# Design review: a nanobody against a Tsuneonella PilZ domain protein

The starting design is a nanobody (VHH) that sits against the strands and neighbouring loops of a PilZ domain protein from Tsuneonella.

Target sequence: MADERSEQRHPLDVWGYYRTSSGGKREVPIKDLSETGCRFYDKFSSLLPDMQISLRIETLGPFPATVRWQEDGYVGVEFEHRLYGPTFDHIRLRLSRQST

Starting design: QVQLQESGGGLVQAGGSLRLSCAASGTISSSDAMGWYRQAPGKEREFVATIFRSGSTNYADSVKGRFTISRDNAKNTVYLQMNSLKPEDTAVYYCAVGNFLRSPRRGEYDYWGQGTQVTVSS

The predicted pose of the binder on its target:
């Protein structure tokens, strides 16, 4: 039986894809993005602090990142290198408008 | 450097409401989250709620449905609307600000207010 809740992706939604060193891979909605890190939601996440992942954000990346915390399905990760650029700035704008 | 000033605490009867405010002075980066924590006498400080610059929120289970966190990014101010207050909500409530790369539930934020007393009488 299909879930009755809408699964429609909104045009402002920002999606990420991560891979772990053990080969796990997941598509996750991005919630916050800065030059140094990212917060995303990963329901039933098995990510633990200090794990290394490779994270692609839309067409950007993948970027090496370290898990800093995971709480209630939300995950905070820190990028190995600062991100910047017009595509990155546009994604951050989309995220800020998502919460309106 | 960030300085935080809480206001809105006081004495209220059980079932009542209070609205806390916390104004931040100084520079708040786009990666900073703002949150509320509380500490009752003889207990460890506990997480209440956090709100990220994007507007997404997390709450402690004990306050879900009764408390609402919000923020005004233009004023660098975070609010906590507390409804259906219970005597066990009695505590000093602290505002905090920190990078979202720090755990909200462990309270790893760098900047803390002085706290405001909330007392809920039965």
């Amino acid at each position: 039986m299909a879930d009755e809740r809408s699964e429609q992706r909104h045009p402002l939604d920002v999606w990420g894809y991560y891979r772990t060193s053990s080969g796990g891979k997941r598509e996750v909605p991005i919630k916050d993005l800065s030059e140094t890190g990212c917060r995303f939601y990963d329901k039933f996440s098995s990510l633990l602090p200090d794990m290394q992942i490779s994270l692609r954000i839309e067409t950007l990346g993948p970027f090496p990142a370290t898990v800093r915390w995971q709480e209630d399905g939300y995950v905070g990760v820190e990028f190995e290198h600062r991100l910047y650029g017009p595509t990155f700035d546009h994604i951050r704008l989309r995220l800020s408008r998502q919460s309106t | 450097q960030v300085q935080l000033q809480e206001s809105g605490g006081g004495l209220v009867q059980a079932g009542g409401s209070l609205r806390l405010s916390c104004a931040a002075s100084g520079t708040i980066s786009s990666s900073d989250a703002m949150g509320w924590y509380r500490q009752a006498p003889g207990k460890e400080r506990e997480f209440v709620a956090t709100i990220f610059r994007s507007g997404s929120t997390n709450y402690a289970d004990s306050v879900k449905g009764r408390f609402t966190i919000s923020r005004d990014n233009a004023k660098n101010t975070v609010y906590l609307q507390m409804n259906s207050l219970k005597p066990e909500d009695t505590a000093v409530y602290y505002c905090a600000v920190g990078n979202f790369l720090r755990s909200p539930r462990r309270g790893e934020y760098d900047y803390w207010g002085q706290g405001t007393q909330v007392t809920v009488s039965s």

All structures and binding effects here are computed predictions, not experimental findings. Numbering is sequential along each chain and follows no antibody scheme.

In the binder's CDR3, Phe100 lies across target residues Asp32 to Ser34 and Gly37 to Arg39, with Leu101 alongside. Binder Ser103 and Pro104 rest on target Trp69, while binder Arg105 and Arg106 form salt bridges with target Asp72 and Glu71, respectively. From CDR2, Phe52 and Ser56 meet target Arg39, and Ser54 hydrogen-bonds to target Asp32. CDR1 adds a hydrogen bond from Ser30 to target Arg92.

Each round is compared with the working design, the best one so far.

## Round 1: S31T/F52L/R105L

The S31T/F52L/R105L variant is predicted to bind far worse. It has no reliable placement on the target, so only the old contacts offer clues. Leucine cannot reproduce the salt bridge from binder Arg105 to target Asp72, nor give target Arg39 the aromatic face that Phe52 offers. Either loss may contribute.

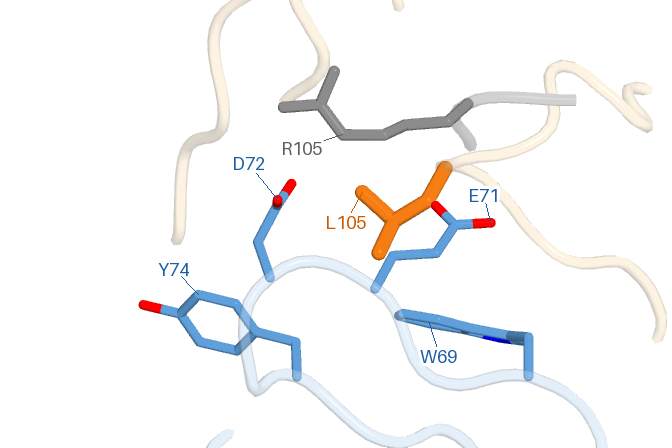
R105L is overlaid on the earlier pose, with the old side chain gray, the new one orange, and target Trp69, Glu71, Asp72 and Tyr74 blue. Dashes in these pictures mark polar contacts in a single prediction; the text follows the consensus of the predictions, so the two can differ.

## Round 2: F52W

The F52W variant loses predicted affinity. The larger ring touches target Asp32 and Trp69 as well as Arg39, but binder Ser56 loses its hydrogen bond to that arginine, and binder Arg53 comes near the like-charged target Arg92. These side effects may outweigh the extra packing.

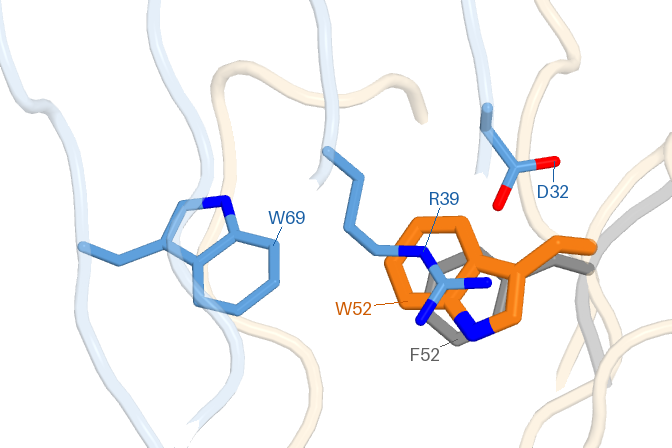
F52W is shown with target Asp32, Arg39 and Trp69.

## Round 3: G55T/S103D/R105Y

G55T/S103D/R105Y is predicted to weaken binding greatly. No dependable complex emerges. Binder Ser103, which hydrogen-bonds to target Glu71, becomes acidic, while position 105 loses its positive charge. A poor electrostatic match to target Glu71 and Asp72 is a plausible cause.

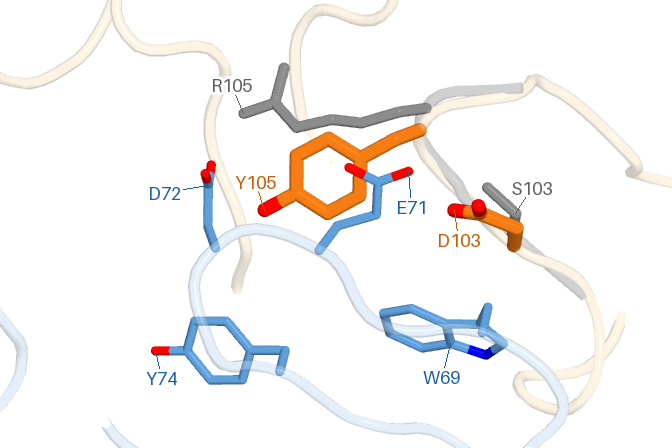
R105Y and S103D are shown with target Trp69, Glu71, Asp72 and Tyr74.

## Round 4: S31T/F52K/S54N

Introduced into the binder, S31T/F52K/S54N severely compromises modelled affinity. The binding mode becomes uncertain. In the old arrangement, binder Lys52 would bring a positive charge to target Arg39, and Asn54 might disturb the hydrogen bond to target Asp32, though neither effect is isolated.

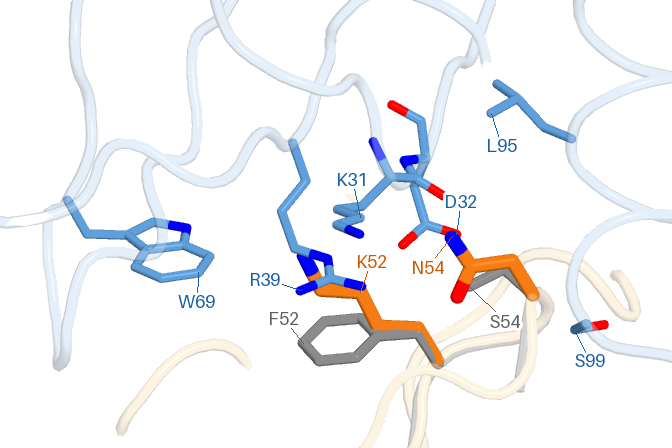
S54N and F52K are overlaid on the earlier pose near target Asp32, Arg39, Trp69 and Ser99.

## Round 5: S54R/F100V/S103P

The binder is changed by S54R/F100V/S103P, and a large predicted impairment follows. The variant cannot be placed with confidence. It gives up the serine hydroxyls facing target Asp32 and Glu71 and shrinks a central side chain, so the blame cannot be assigned to one change.

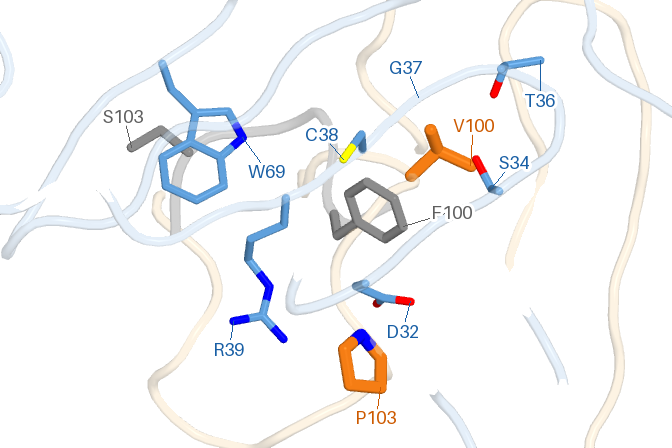
F100V and S103P are shown with target Asp32, Gly37, Cys38, Arg39 and Trp69.

## Round 6: R53M

With R53M, the binder is expected to bind more strongly. Both side chains only graze target Asp32, so direct contacts do not explain the gain. Removing a positive charge in the vicinity of target Arg92 may help. R53M enters the working design.

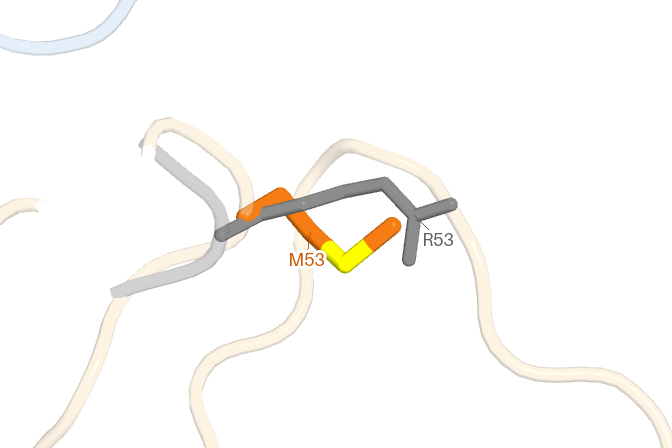
R53M is shown, with no target residue near enough to draw.

## Round 7: N99S

The N99S variant binds worse in the prediction. Neither residue at binder position 99 keeps a steady hold on the target, although binder Arg105 stops packing against target Asp72. An indirect effect on CDR3 shape is possible, and the binder keeps Asn99.

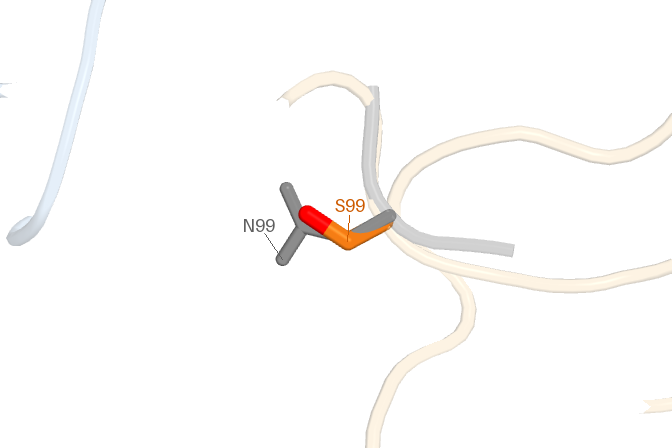
N99S is shown, with no target residue within drawing range.

## Round 8: D32E/L101W/R102K

The D32E/L101W/R102K variant gains predicted affinity. Where binder Leu101 touches target Thr36, Gly37 and Glu78, Trp101 spreads over target Arg68, Val77 and Glu78 and hydrogen-bonds to Thr36. An indole, with its broad face and polar NH, seems well suited to this partly polar patch.

Binder Glu32, one carbon longer than aspartate, reaches target Ser34 with a hydrogen bond, and binder Lys102 makes a backbone hydrogen bond with target Trp69. Binder Asn58 and Arg106 also gain hydrogen bonds, to target Asp72 and the Arg68 backbone, although binder Phe100 loses some packing. All three changes carry forward.

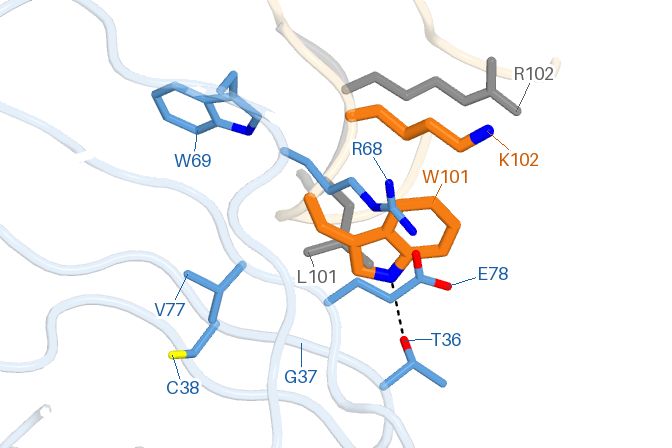
L101W and R102K are shown with target Thr36, Arg68, Trp69, Val77 and Glu78.

## Round 9: W101L

W101L is predicted to weaken binding. Leucine returns to its earlier contacts, giving up target Arg68, Val77 and the Thr36 hydrogen bond, and binder Glu32 loses its bond to target Ser34. This single reversion shows that Trp101 contributes in its own right, and it stays.

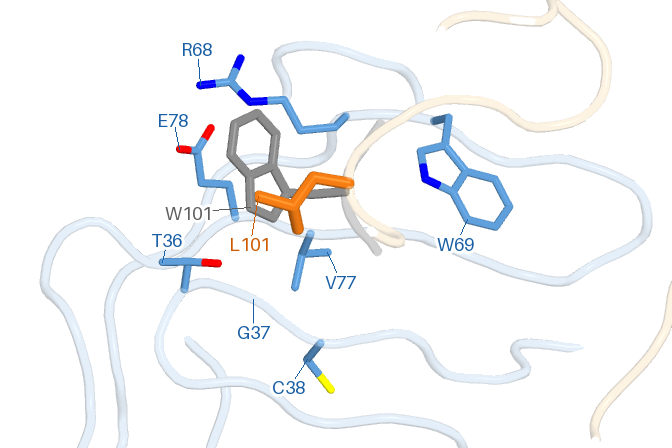
W101L is shown with target Thr36, Gly37, Arg68, Val77 and Glu78.

## Round 10: S54D/N99Y/P104L

Introduced together, S54D/N99Y/P104L gives a much lower computed affinity. Binder Asp54 gains a salt bridge to target Arg39 but loses serine's hydrogen bonds to target Asp32, whose charge it may also repel. Binder Leu104 still rests on target Trp69, and Tyr99 finds no lasting partner. Binder Glu32 and Asn58 lose their hydrogen bonds too, and the new salt bridge evidently does not compensate.

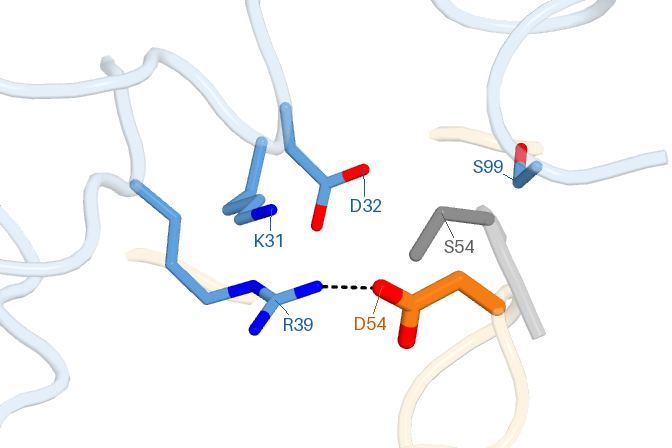
S54D is shown with target Lys31, Asp32, Arg39 and Ser99.

## Round 11: F52W

The current working design is changed by F52W, and predicted binding falls sharply. Tryptophan adds packing on target Asp32, but binder Arg105 loses its backbone hydrogen bond with target Glu71, and binder Asn58 no longer packs against target Asp72. Fitting the larger ring may strain other parts of this interface.

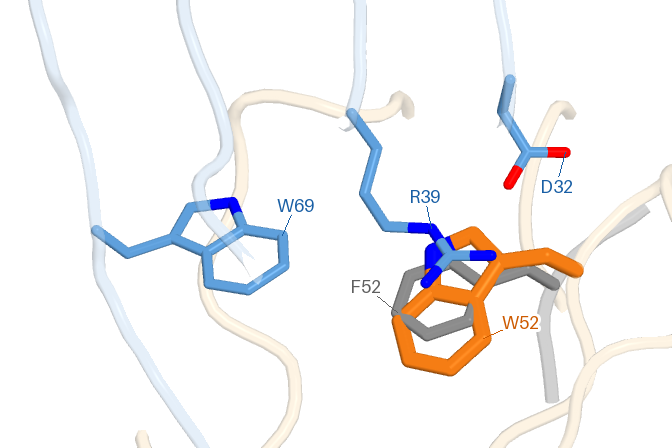
F52W is shown beside target Asp32, Arg39 and Trp69.

## Round 12: F100V

With F100V, the binder is expected to bind about as strongly. Valine trades target Leu33 and Ser34 for Gly37 and Arg39 and keeps the backbone hydrogen bond with target Trp69. An aromatic ring appears dispensable here, but the working design is unchanged.

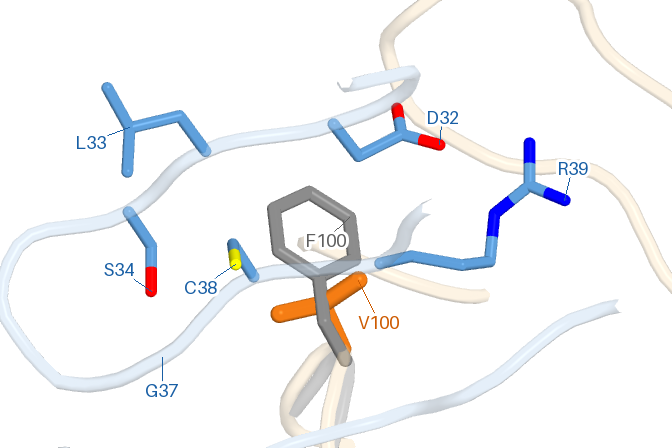
F100V is shown with target Asp32, Leu33, Ser34, Gly37, Cys38 and Arg39.

## Round 13: R106K

The R106K variant is modelled to bind worse. Binder Arg106 both pairs with target Glu71 and hydrogen-bonds to the target Arg68 backbone, whereas lysine merely brushes Glu71. Since the charge is conserved, arginine's reach and branched hydrogen-bonding group probably make the difference.

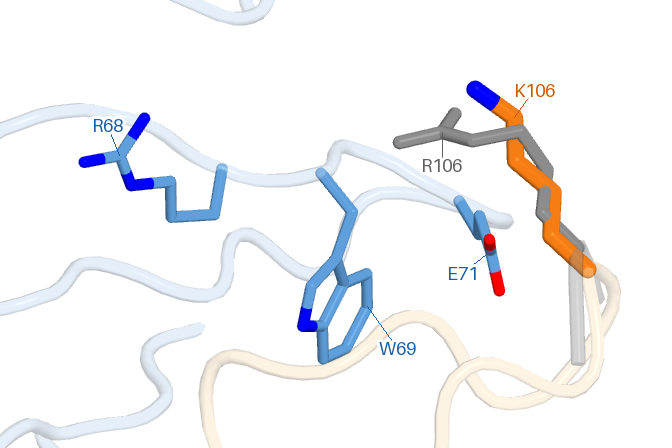
R106K is shown with target Arg68, Trp69 and Glu71.

## Round 14: F52L/N99S/P104A

The F52L/N99S/P104A variant loses a great deal of predicted affinity. No convincing bound arrangement is found. N99S is already unfavorable alone in an earlier design, and the other changes remove the aromatic ring at target Arg39 and the loop-stiffening proline at target Trp69. All three may contribute.

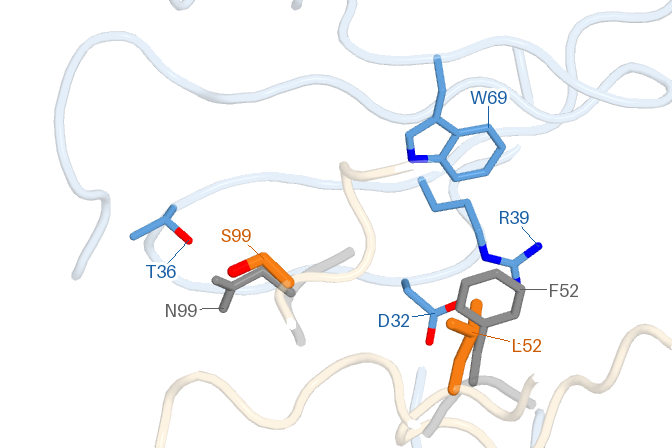
F52L and N99S are shown with target Asp32, Thr36, Arg39 and Trp69.

## Round 15: E32S/W101A/R105T

E32S/W101A/R105T is predicted to weaken binding severely. The binder's position is again unresolved. Shorter side chains would be unlikely to preserve the reach to target Ser34 or the coverage around target Val77, and threonine cannot form a salt bridge with target Asp72.

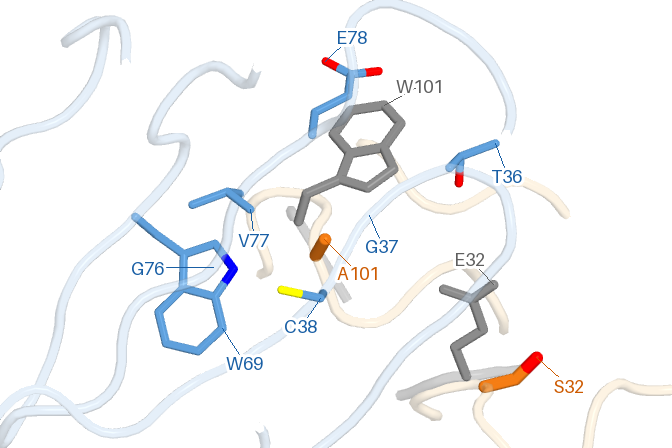
W101A and E32S are shown with target Thr36, Gly37, Val77 and Glu78.

## Round 16: F52W/F100V/R106K

Introduced into the binder, F52W/F100V/R106K improves predicted affinity. Binder Trp52 covers target Asp32, Arg39 and Trp69, while Val100 sits on target Gly37, Cys38 and Arg39. Binder Lys106 only skims target Pro49 and Glu71.

Made singly in the same design, these changes are far worse, about neutral and worse, respectively, so their effects do not add. Binder positions 52 and 100 share the surface around target Arg39, and the smaller valine may leave room for tryptophan. The contacts do not explain lysine's part. All three changes enter the working design.

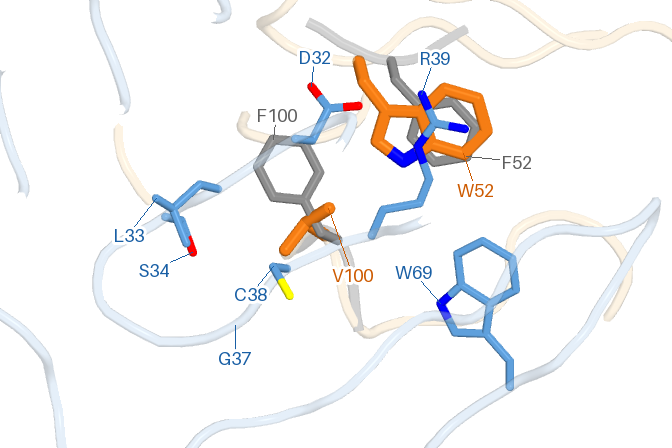
F100V and F52W are shown with target Asp32, Gly37, Cys38, Arg39 and Trp69.

## Round 17: E32H/G55Q/R105H

The binder is changed by E32H/G55Q/R105H, and the computed result is a large impairment. Binder His32 touches target Ser34 without the hydrogen bond. Binder His105, shorter than arginine and mostly neutral, still lies against target Glu71 but loses the backbone bond there and the salt bridge to target Asp72. Binder Gln55 remains peripheral. New hydrogen bonds from binder Asn99 to target Ser34 and Thr36 apparently cannot offset the losses.

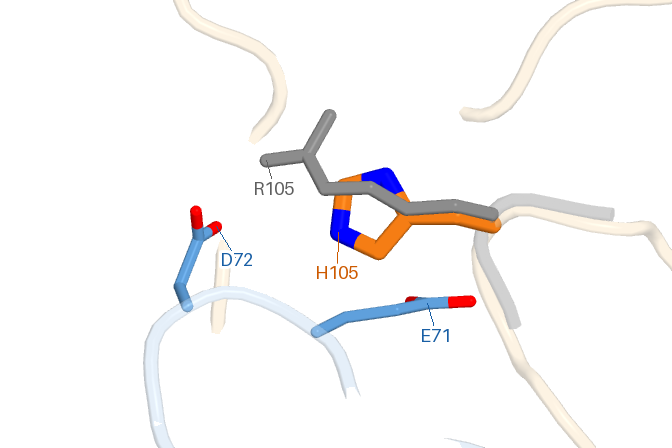
R105H is shown with target Glu71 and Asp72.

## Final design: D32E/F52W/R53M/F100V/L101W/R102K/R106K

The best design is that of round 16, which includes the changes from rounds 6 and 8. It is predicted to bind far better than the start, with a confidently modelled interface.

Final sequence: QVQLQESGGGLVQAGGSLRLSCAASGTISSSEAMGWYRQAPGKEREFVATIWMSGSTNYADSVKGRFTISRDNAKNTVYLQMNSLKPEDTAVYYCAVGNVWKSPRKGEYDYWGQGTQVTVSS

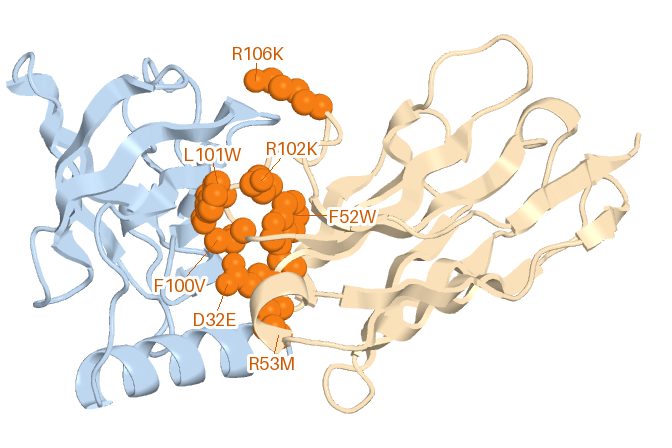
The final complex shows the target in pale blue and the binder in pale orange, with side chains that differ from the start as orange spheres.

## What this target wants

The predictions favor tryptophan at binder position 101, spanning target Thr36, Arg68, Val77 and Glu78. Around target Arg39 they favor an aromatic residue at binder position 52 and a hydrophobic one at 100, chosen together: Trp52 helps only in the company of Val100 and Lys106. Without the other two changes, arginine is preferred at 106. Methionine is favored over arginine at binder position 53, and asparagine over serine at 99, despite little direct contact.

The favored designs also keep binder Ser103 and Pro104 on target Trp69, and binder Arg105 at target Glu71 and Asp72. Binder Glu32, Ser54, Ser56 and Asn58 supply hydrogen bonds to target Ser34, Asp32, Arg39 and Asp72, respectively. None of these binder positions is changed alone, so their individual importance is inferred. With that caveat, the predictions argue against replacing binder Arg105 or Ser54, placing acidic side chains beside target Asp32 or Glu71, or bringing a positive charge up to target Arg39.